The target was the crossover junction endodeoxyribonuclease RuvC from Nitratidesulfovibrio vulgaris, with this sequence: MAASVTVIGIDPGSQCTGWGIVREASGVLTLVNCGAIRPKGADFAARLGDLYRQLADVVRAHTPDEAAVEDVHAAQNVATALKLGQARGVVVAACAAHGVPVIDYRPSVIKKALVGTGRAEKEQVGYMVGQVLGVRPDWKLDTGDALAAAICHLNQRRLTRLAGLA

The starting design was a minibinder of 76 residues: LEELIRRLAAEGQRFAIKDVARPYRHFKELRRTGAAERAEDPEREARRIERMIAFFRDVLEEHGVTEEQAELLAAL

In silico complex, binder last:
């Protein structure tokens, strides 16, 4: 069988975390599964625990080789930035606890990999995700960014291998 | 066209530019054939099509791709 690699892309959010799993085999990228986690809980700590449990279930079910996580750049205020950072920490911990290496990507890097410019809107990025994966681009926007992170990582993996072969 | 492909390869973005030319062509075709009229909300769909055309055109222009070159790239 041809060698393959499976990457989980994750777009952390304080209230909604998108995830998407993409497999590459023989240069072809295939959507394996995707979804969104909206954690439940009486307070923020409980919601972080729920985020961890749900993401850990996804990681366990799909056993990705690597994780691509969208990095945090800006927030409306300090409180929002801290909550997003805590959610990111939970995401990283869930992956690391299962031996999955995490690579961070800035939003502009992801956008440039998908559409050729760092200033794309979610709709344009989502359209290009559908083009790359050969699927209809009608999913909710909160999973499109996660899939874009996975595709971005697969592109960087390919470029790194090509540079190493030179 | 060959010179353009060589320059884009030197910039390390060969994959993304070809992938932009195709949607640019696709949305222009949707406009040309009046596809928005068949949508549930035709006015909203028409605005979406125009927005996508403008966006992909701007990306191609940022990379020095002319209309003629974009059409050739979309055919590859």
């Amino acid at each position: 069988m041809a060698a393959s690699v499976t990457v989980i892309g994750i777009d952390p959010g304080s209230q909604c975390t998108g995830w998407g799993i993409v497999r590459e085999a023989s240069g072809v990228l295939t959507l394996v599964n995707c979804g969104a986690i909206r954690p439940k809980g009486a307070d923020f700590a409980a919601r972080l625990g729920d985020l961890y449990r749900q993401l850990a279930d996804v990681v366990r079910a799909h056993t990705p080789d690597e994780a691509a996580v969208e990095d945090v750049h800006a927030a409306q205020n300090v409180a929002t930035a801290l909550k997003l950072g805590q959610a990111r920490g939970v995401v990283v911990a869930a992956c690391a606890a299962h031996g999955v290496p995490v690579i961070d990507y800035r939003p502009s890097v992801i956008k440039k990999a998908l559409v050729g410019t760092g200033r794309a809107e979610k709709e344009q990025v989502g359209y290009m995700v559908g083009q790359v994966l050969g699927v209809r681009p009608d999913w909710k926007l909160d999973t499109g960014d996660a899939l874009a992170a996975a595709i971005c990582h697969l592109n960087q993996r390919r470029l790194t291998r090509l540079a190493g072969l030179a | 066209l060959e010179e353009l492909i060589r320059r884009l390869a030197a910039e390390g973005q060969r994959f993304a530019i070809k992938d932009v030319a195709r949607p640019y062509r696709h949305f222009k075709e949707l406009r040309r054939t009046g596809a928005a009229e068949r949508a549930e909300d035709p006015e909203r769909e028409a605005r979406r099509i125009e927005r996508m055309i403008a966006f992909f055109r701007d990306v191609l222009e940022e990379h020095g791709v002319t209309e003629e070159q974009a059409e050739l790239l979309a055919a590859l």

Every structure and every verdict on binding here came from computation, not from experiment.

The first mutant changed M to R at position 52, in the binder's third helix, where the methionine lay against target residues E123, Q124 and Y127. Carrying this arginine, the binder was predicted to attach less firmly than the starting design, which remained the current lead. No reliable bound arrangement emerged. A charged group probably fitted poorly where a nonpolar chain had nestled, even with a glutamate nearby.

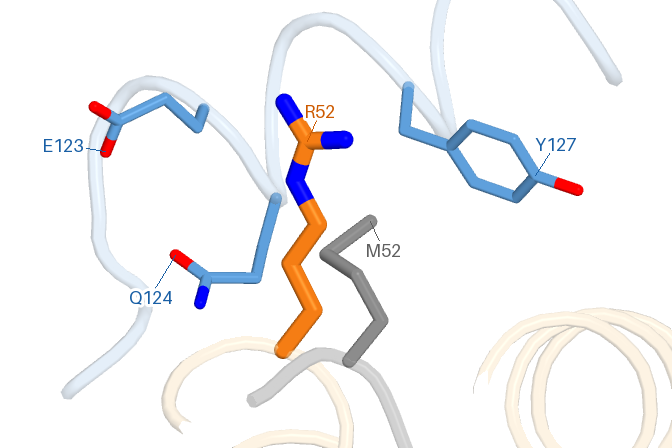
M to R at binder position 52, with the old side chain in gray, the new one in orange, and target residues E123, Q124 and Y127 in blue. Dashes in these pictures mark polar contacts in a single prediction; only those that persist from model to model count as bonds in the text.

Next we examined V to N at position 20, in the second helix, where the valine rested on the target's V115. Predicted binding was diminished, and the binder could not be placed with confidence. The likely cost was trading a hydrophobic contact for an amide in need of hydrogen bond partners.

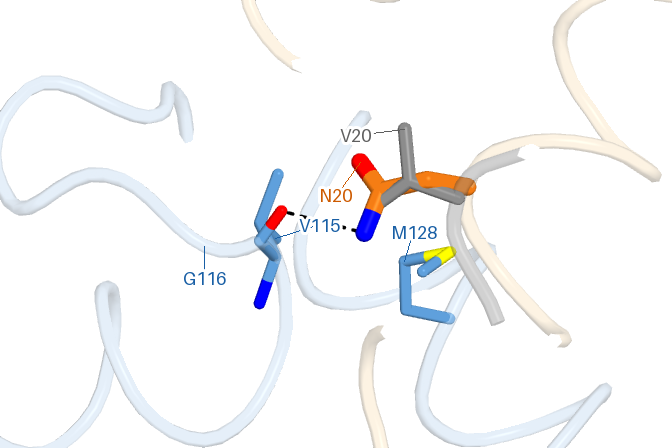
V to N at position 20, with target residues V115, G116 and M128.

Further along that helix came H to M at position 26, whose histidine only grazed the target's Y127. The binder with methionine was predicted to underperform the current lead. Its placement was uncertain, and so light an original contact did little to explain the loss.

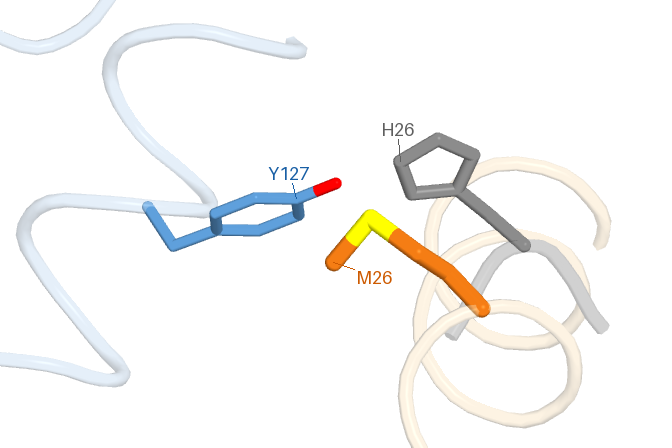
H to M at position 26, beside the target's Y127.

In the first helix, the mutation was A to R at position 9, where alanine had no lasting contact with the target. As modeled, it appeared to leave binding about the same, and it was not kept. The arginine found no steady partner either, which probably explained the indifference, although binder V59 lost its contact with target T117.

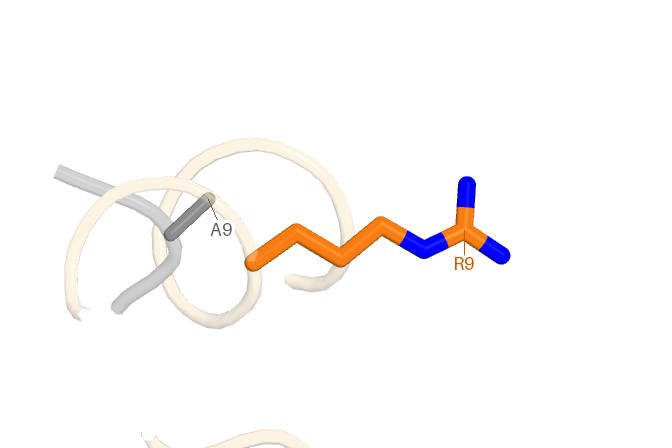
A to R at position 9, with no target residue near enough to draw.

Back in the third helix, R to M at position 48 replaced an arginine that leaned on the target's E123 and formed a salt bridge with it. With methionine there, the binder was expected to hold less firmly. No dependable complex emerged, plausibly because a neutral side chain could not replace the charge pairing.

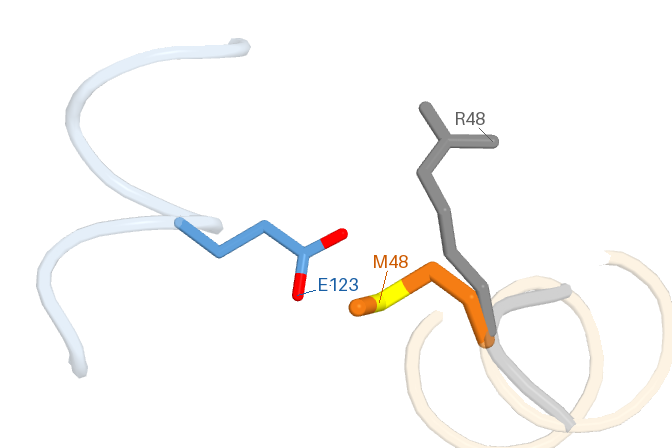
R to M at position 48, with the mutant laid onto the earlier design's pose near target E123.

We then looked at P to A at position 23, where a proline in the second helix sat against the target's Y127. Predicted binding was greatly enhanced, and this mutant became the current lead. Alanine touched the same tyrosine, so the contacts alone did not explain the gain. Proline lacks the backbone hydrogen that helices use for bonding, and alanine may have steadied this stretch.

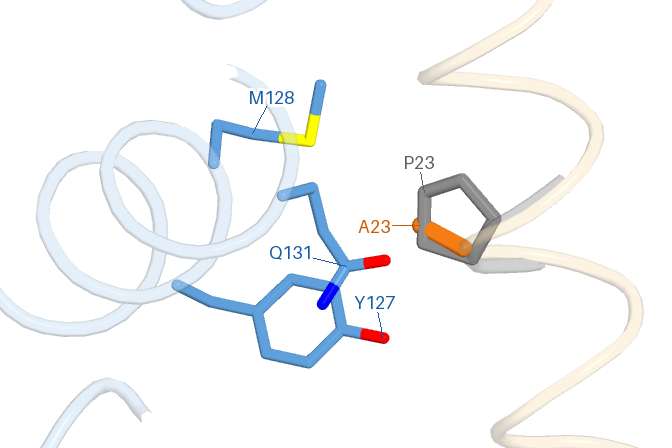
P to A at position 23, with target residues Y127, M128 and Q131.

On that background came V to F at position 59, a third-helix site resting on the target's loop residues G116 and T117. In the prediction, the binder with phenylalanine fell far short of the current lead. It had no convincing bound position, suggesting that the ring was too bulky to sit so close to the loop.

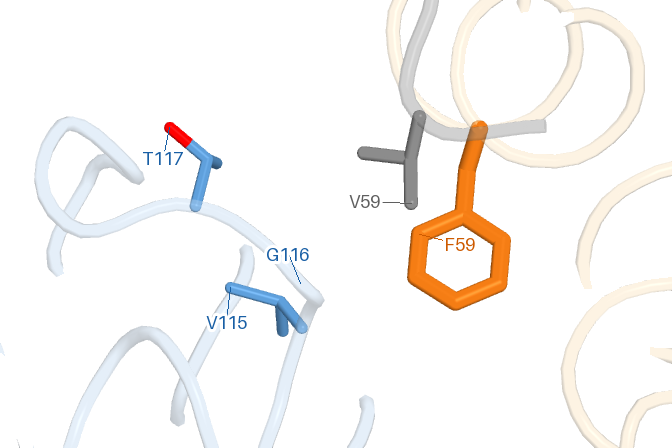
V to F at position 59, with target residues V115, G116 and T117.

The next mutant paired R to M at position 51 with F to Y at position 55, both in the third helix. The arginine had brushed target E123, while the phenylalanine lay among V115, T117, A120 and Q124. Modeled together, the mutations appeared to impair binding.

Tyrosine kept the same neighbors, and methionine skimmed target E123 and Q124. Elsewhere, binder F15 gained contact with target R158 and L159, and the backbone of binder D19 hydrogen-bonded to target Q131. Burying a hydroxyl or removing a positive charge could have been costly, but the two were not separated.

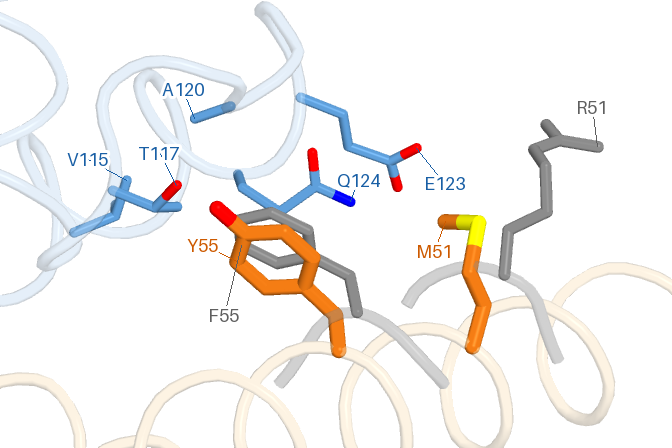
R to M at position 51 and F to Y at position 55, with target residues V115, T117, A120, E123 and Q124.

Next door, F to M at position 56 replaced a ring that touched the target's Y127 and M128. Carrying methionine, the binder was predicted to attach with about equal firmness, so the current lead stayed. The new side chain only just reached M128, while binder F15 picked up target R158. Apparently the ring itself was not essential.

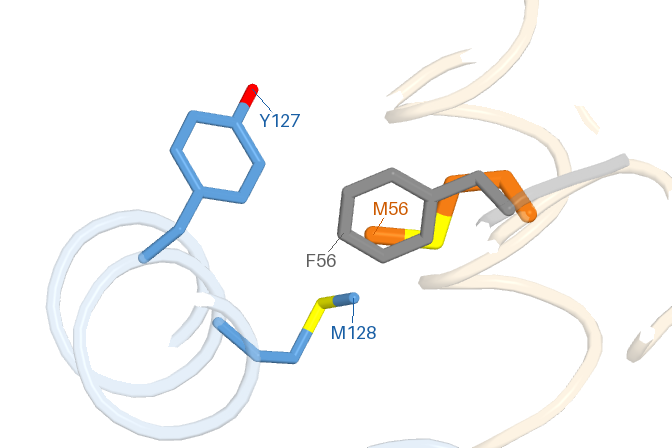
F to M at position 56, with target residues Y127 and M128.

Then we examined F to N at position 15, early in the second helix, where phenylalanine lay against target G116. Computed binding was enhanced, making this the current lead, with A23 retained. The asparagine made only glancing contact with target R158, and binder F56 gained target Q124. A small polar residue may have suited this edge of the interface, though the contacts gave no clear reason.

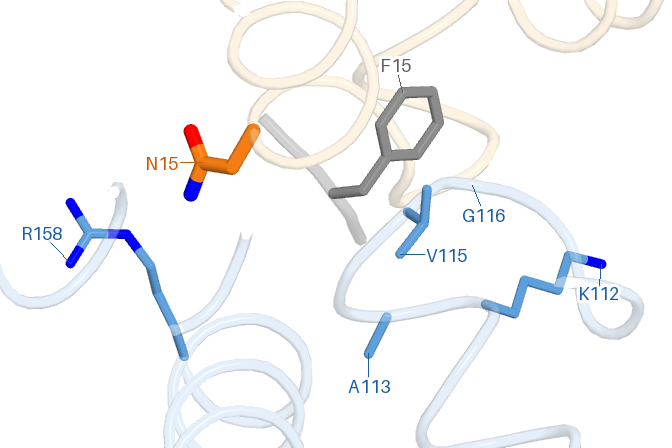
F to N at position 15, with target residues K112, A113, V115, G116 and R158.

Two residues on, I to T at position 17 altered a side chain that lightly touched target G116. The binder with threonine was predicted to underperform the current lead. Threonine held no steady contact, although binder L8 now met target L162. Its polarity and weaker preference for helices may have unsettled the binder's own structure.

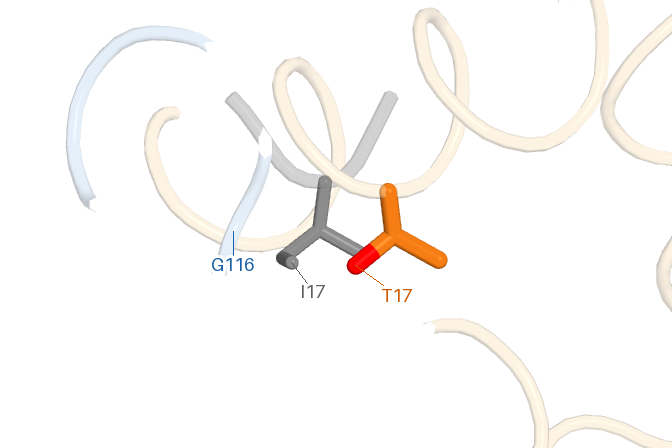
I to T at position 17, near the target's G116.

Also in the second helix, R to D at position 14 came with D to N at position 19. The arginine had no regular target partner, and the aspartate rested on target M128. The modeled pair appeared to enhance binding, and both mutations joined the current lead.

Binder D14 formed a salt bridge with target R158, while N19 stayed on M128. Binder Q13 now lay against target K112 and hydrogen-bonded to its backbone, and binder F56 let go of target Q124. Reversing a charge near an arginine and removing one beside a methionine both made chemical sense, but neither could be credited alone.

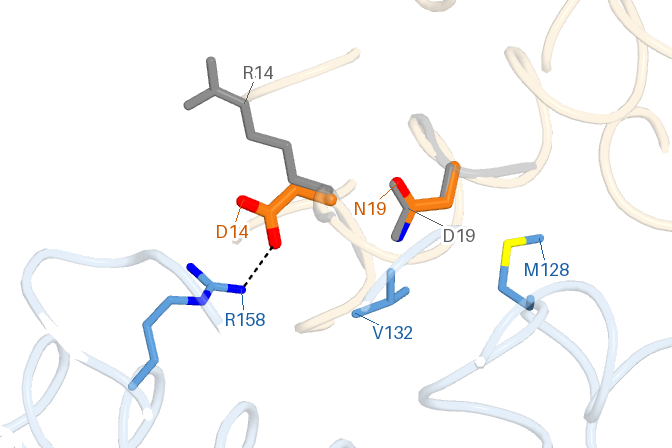
R to D at position 14 and D to N at position 19, with target residues M128, V132 and R158.

Another mutant combined G to Y at position 12 with Q to L at position 13. The glycine, in the loop before the second helix, had skimmed target N155 and L159, and the glutamine had held target K112. With both mutations, the binder was expected to attach less firmly.

Tyrosine settled on N155, but leucine had no lasting partner, and the salt bridge from binder D14 to target R158 disappeared. New contacts from binder L1 to target A166, and from binder L4 and I5 to target L162, evidently did not compensate. Losing the polar links, the flexible glycine or both may have been responsible.

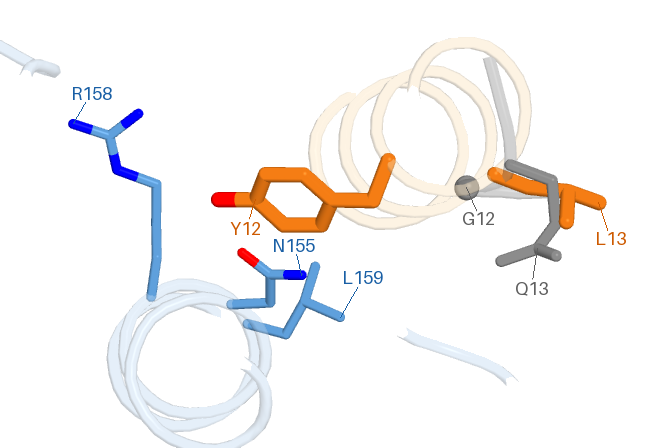
G to Y at position 12 and Q to L at position 13, with the old binder laid onto the new pose beside target N155, R158 and L159.

We returned to the third helix for V to S at position 59, where valine still met target G116 and T117. Predicted binding was essentially unaffected, and valine was retained. Serine hydrogen-bonded to the backbone of target V115, binder F56 reached that same valine, and binder E62 hydrogen-bonded to target T117. These gains may have offset the lost packing, and serine, unlike phenylalanine, needed no extra room.

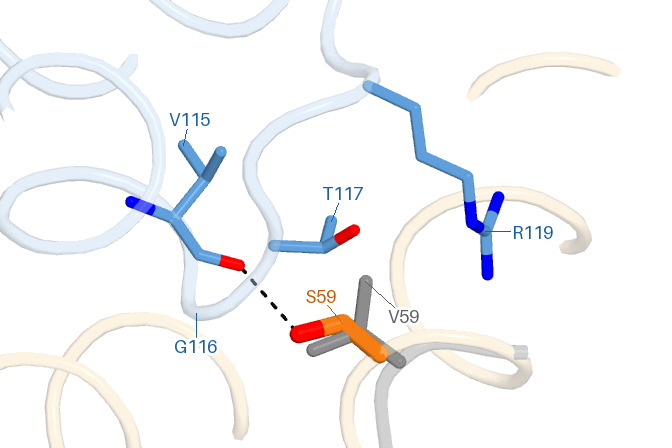
V to S at position 59, with target residues V115, G116, T117 and R119.

Nearby, D to E at position 58 accompanied E to A at position 62. The aspartate had grazed target R119, and the glutamate had formed a salt bridge with it. As modeled, the pair appeared to leave binding much the same, and it was not carried forward. Neither new residue kept a steady contact, while binder N15 gained a hydrogen bond to target N155. The bridge was perhaps worth little, or its loss was balanced elsewhere.

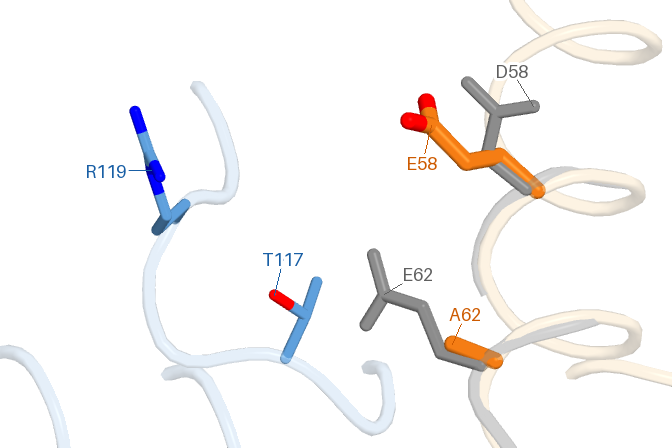
D to E at position 58 and E to A at position 62, with target residues T117 and R119.

In the same helix, F to L at position 56 replaced the ring that now rested on target M128. Carrying leucine, the binder was predicted to attach less firmly. Leucine made no stable contact, binder H26 lost target Y127, and binder R51 and M52 lost their respective salt bridge and packing with target E123. Perhaps branched leucine could not fill a space that phenylalanine or, in an earlier lead, flexible methionine could.

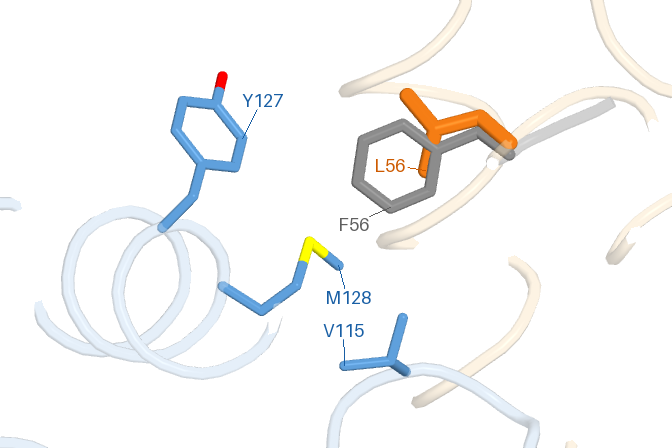
F to L at position 56, with target residues V115, Y127 and M128.

The best design overall carried D14, N15, N19 and A23. It was predicted to bind far better than the start, with a confidently modeled interface, and this was its sequence: LEELIRRLAAEGQDNAIKNVARAYRHFKELRRTGAAERAEDPEREARRIERMIAFFRDVLEEHGVTEEQAELLAAL

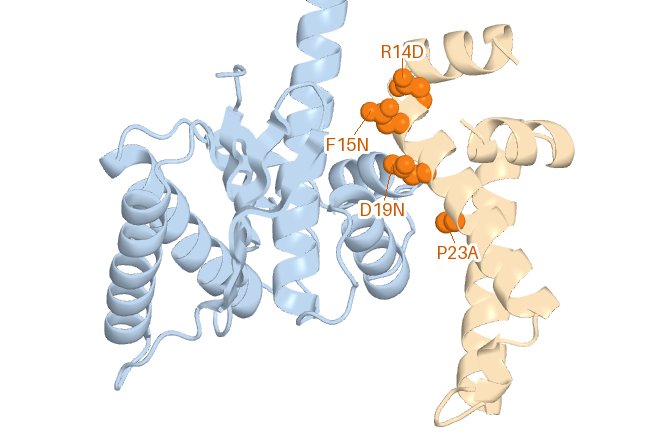
The whole final complex, with the target in pale blue, the binder in pale orange, and side chains that differ from the start as orange spheres.

So what did this target want? The predictions favored a largely nonpolar face on the binder's second and third helices: V20 against target V115, A23, H26, F27 and M52 around target Y127, F55 across target V115, T117, A120 and Q124, and phenylalanine or methionine at position 56 near target M128. Around that face, they favored binder R48 paired with target E123, isoleucine at position 17 and asparagine at position 15. Binder Q13 by target K112, D14 by target R158 and a neutral N19 by target M128 were also favored, though only on the evidence of paired mutations.

The predictions argued against proline at binder position 23, asparagine at 20, arginine at 52, methionine at 26 or 48, and leucine at 56. At position 59, facing the target's loop, they favored something compact, valine or serine, over a bulky ring.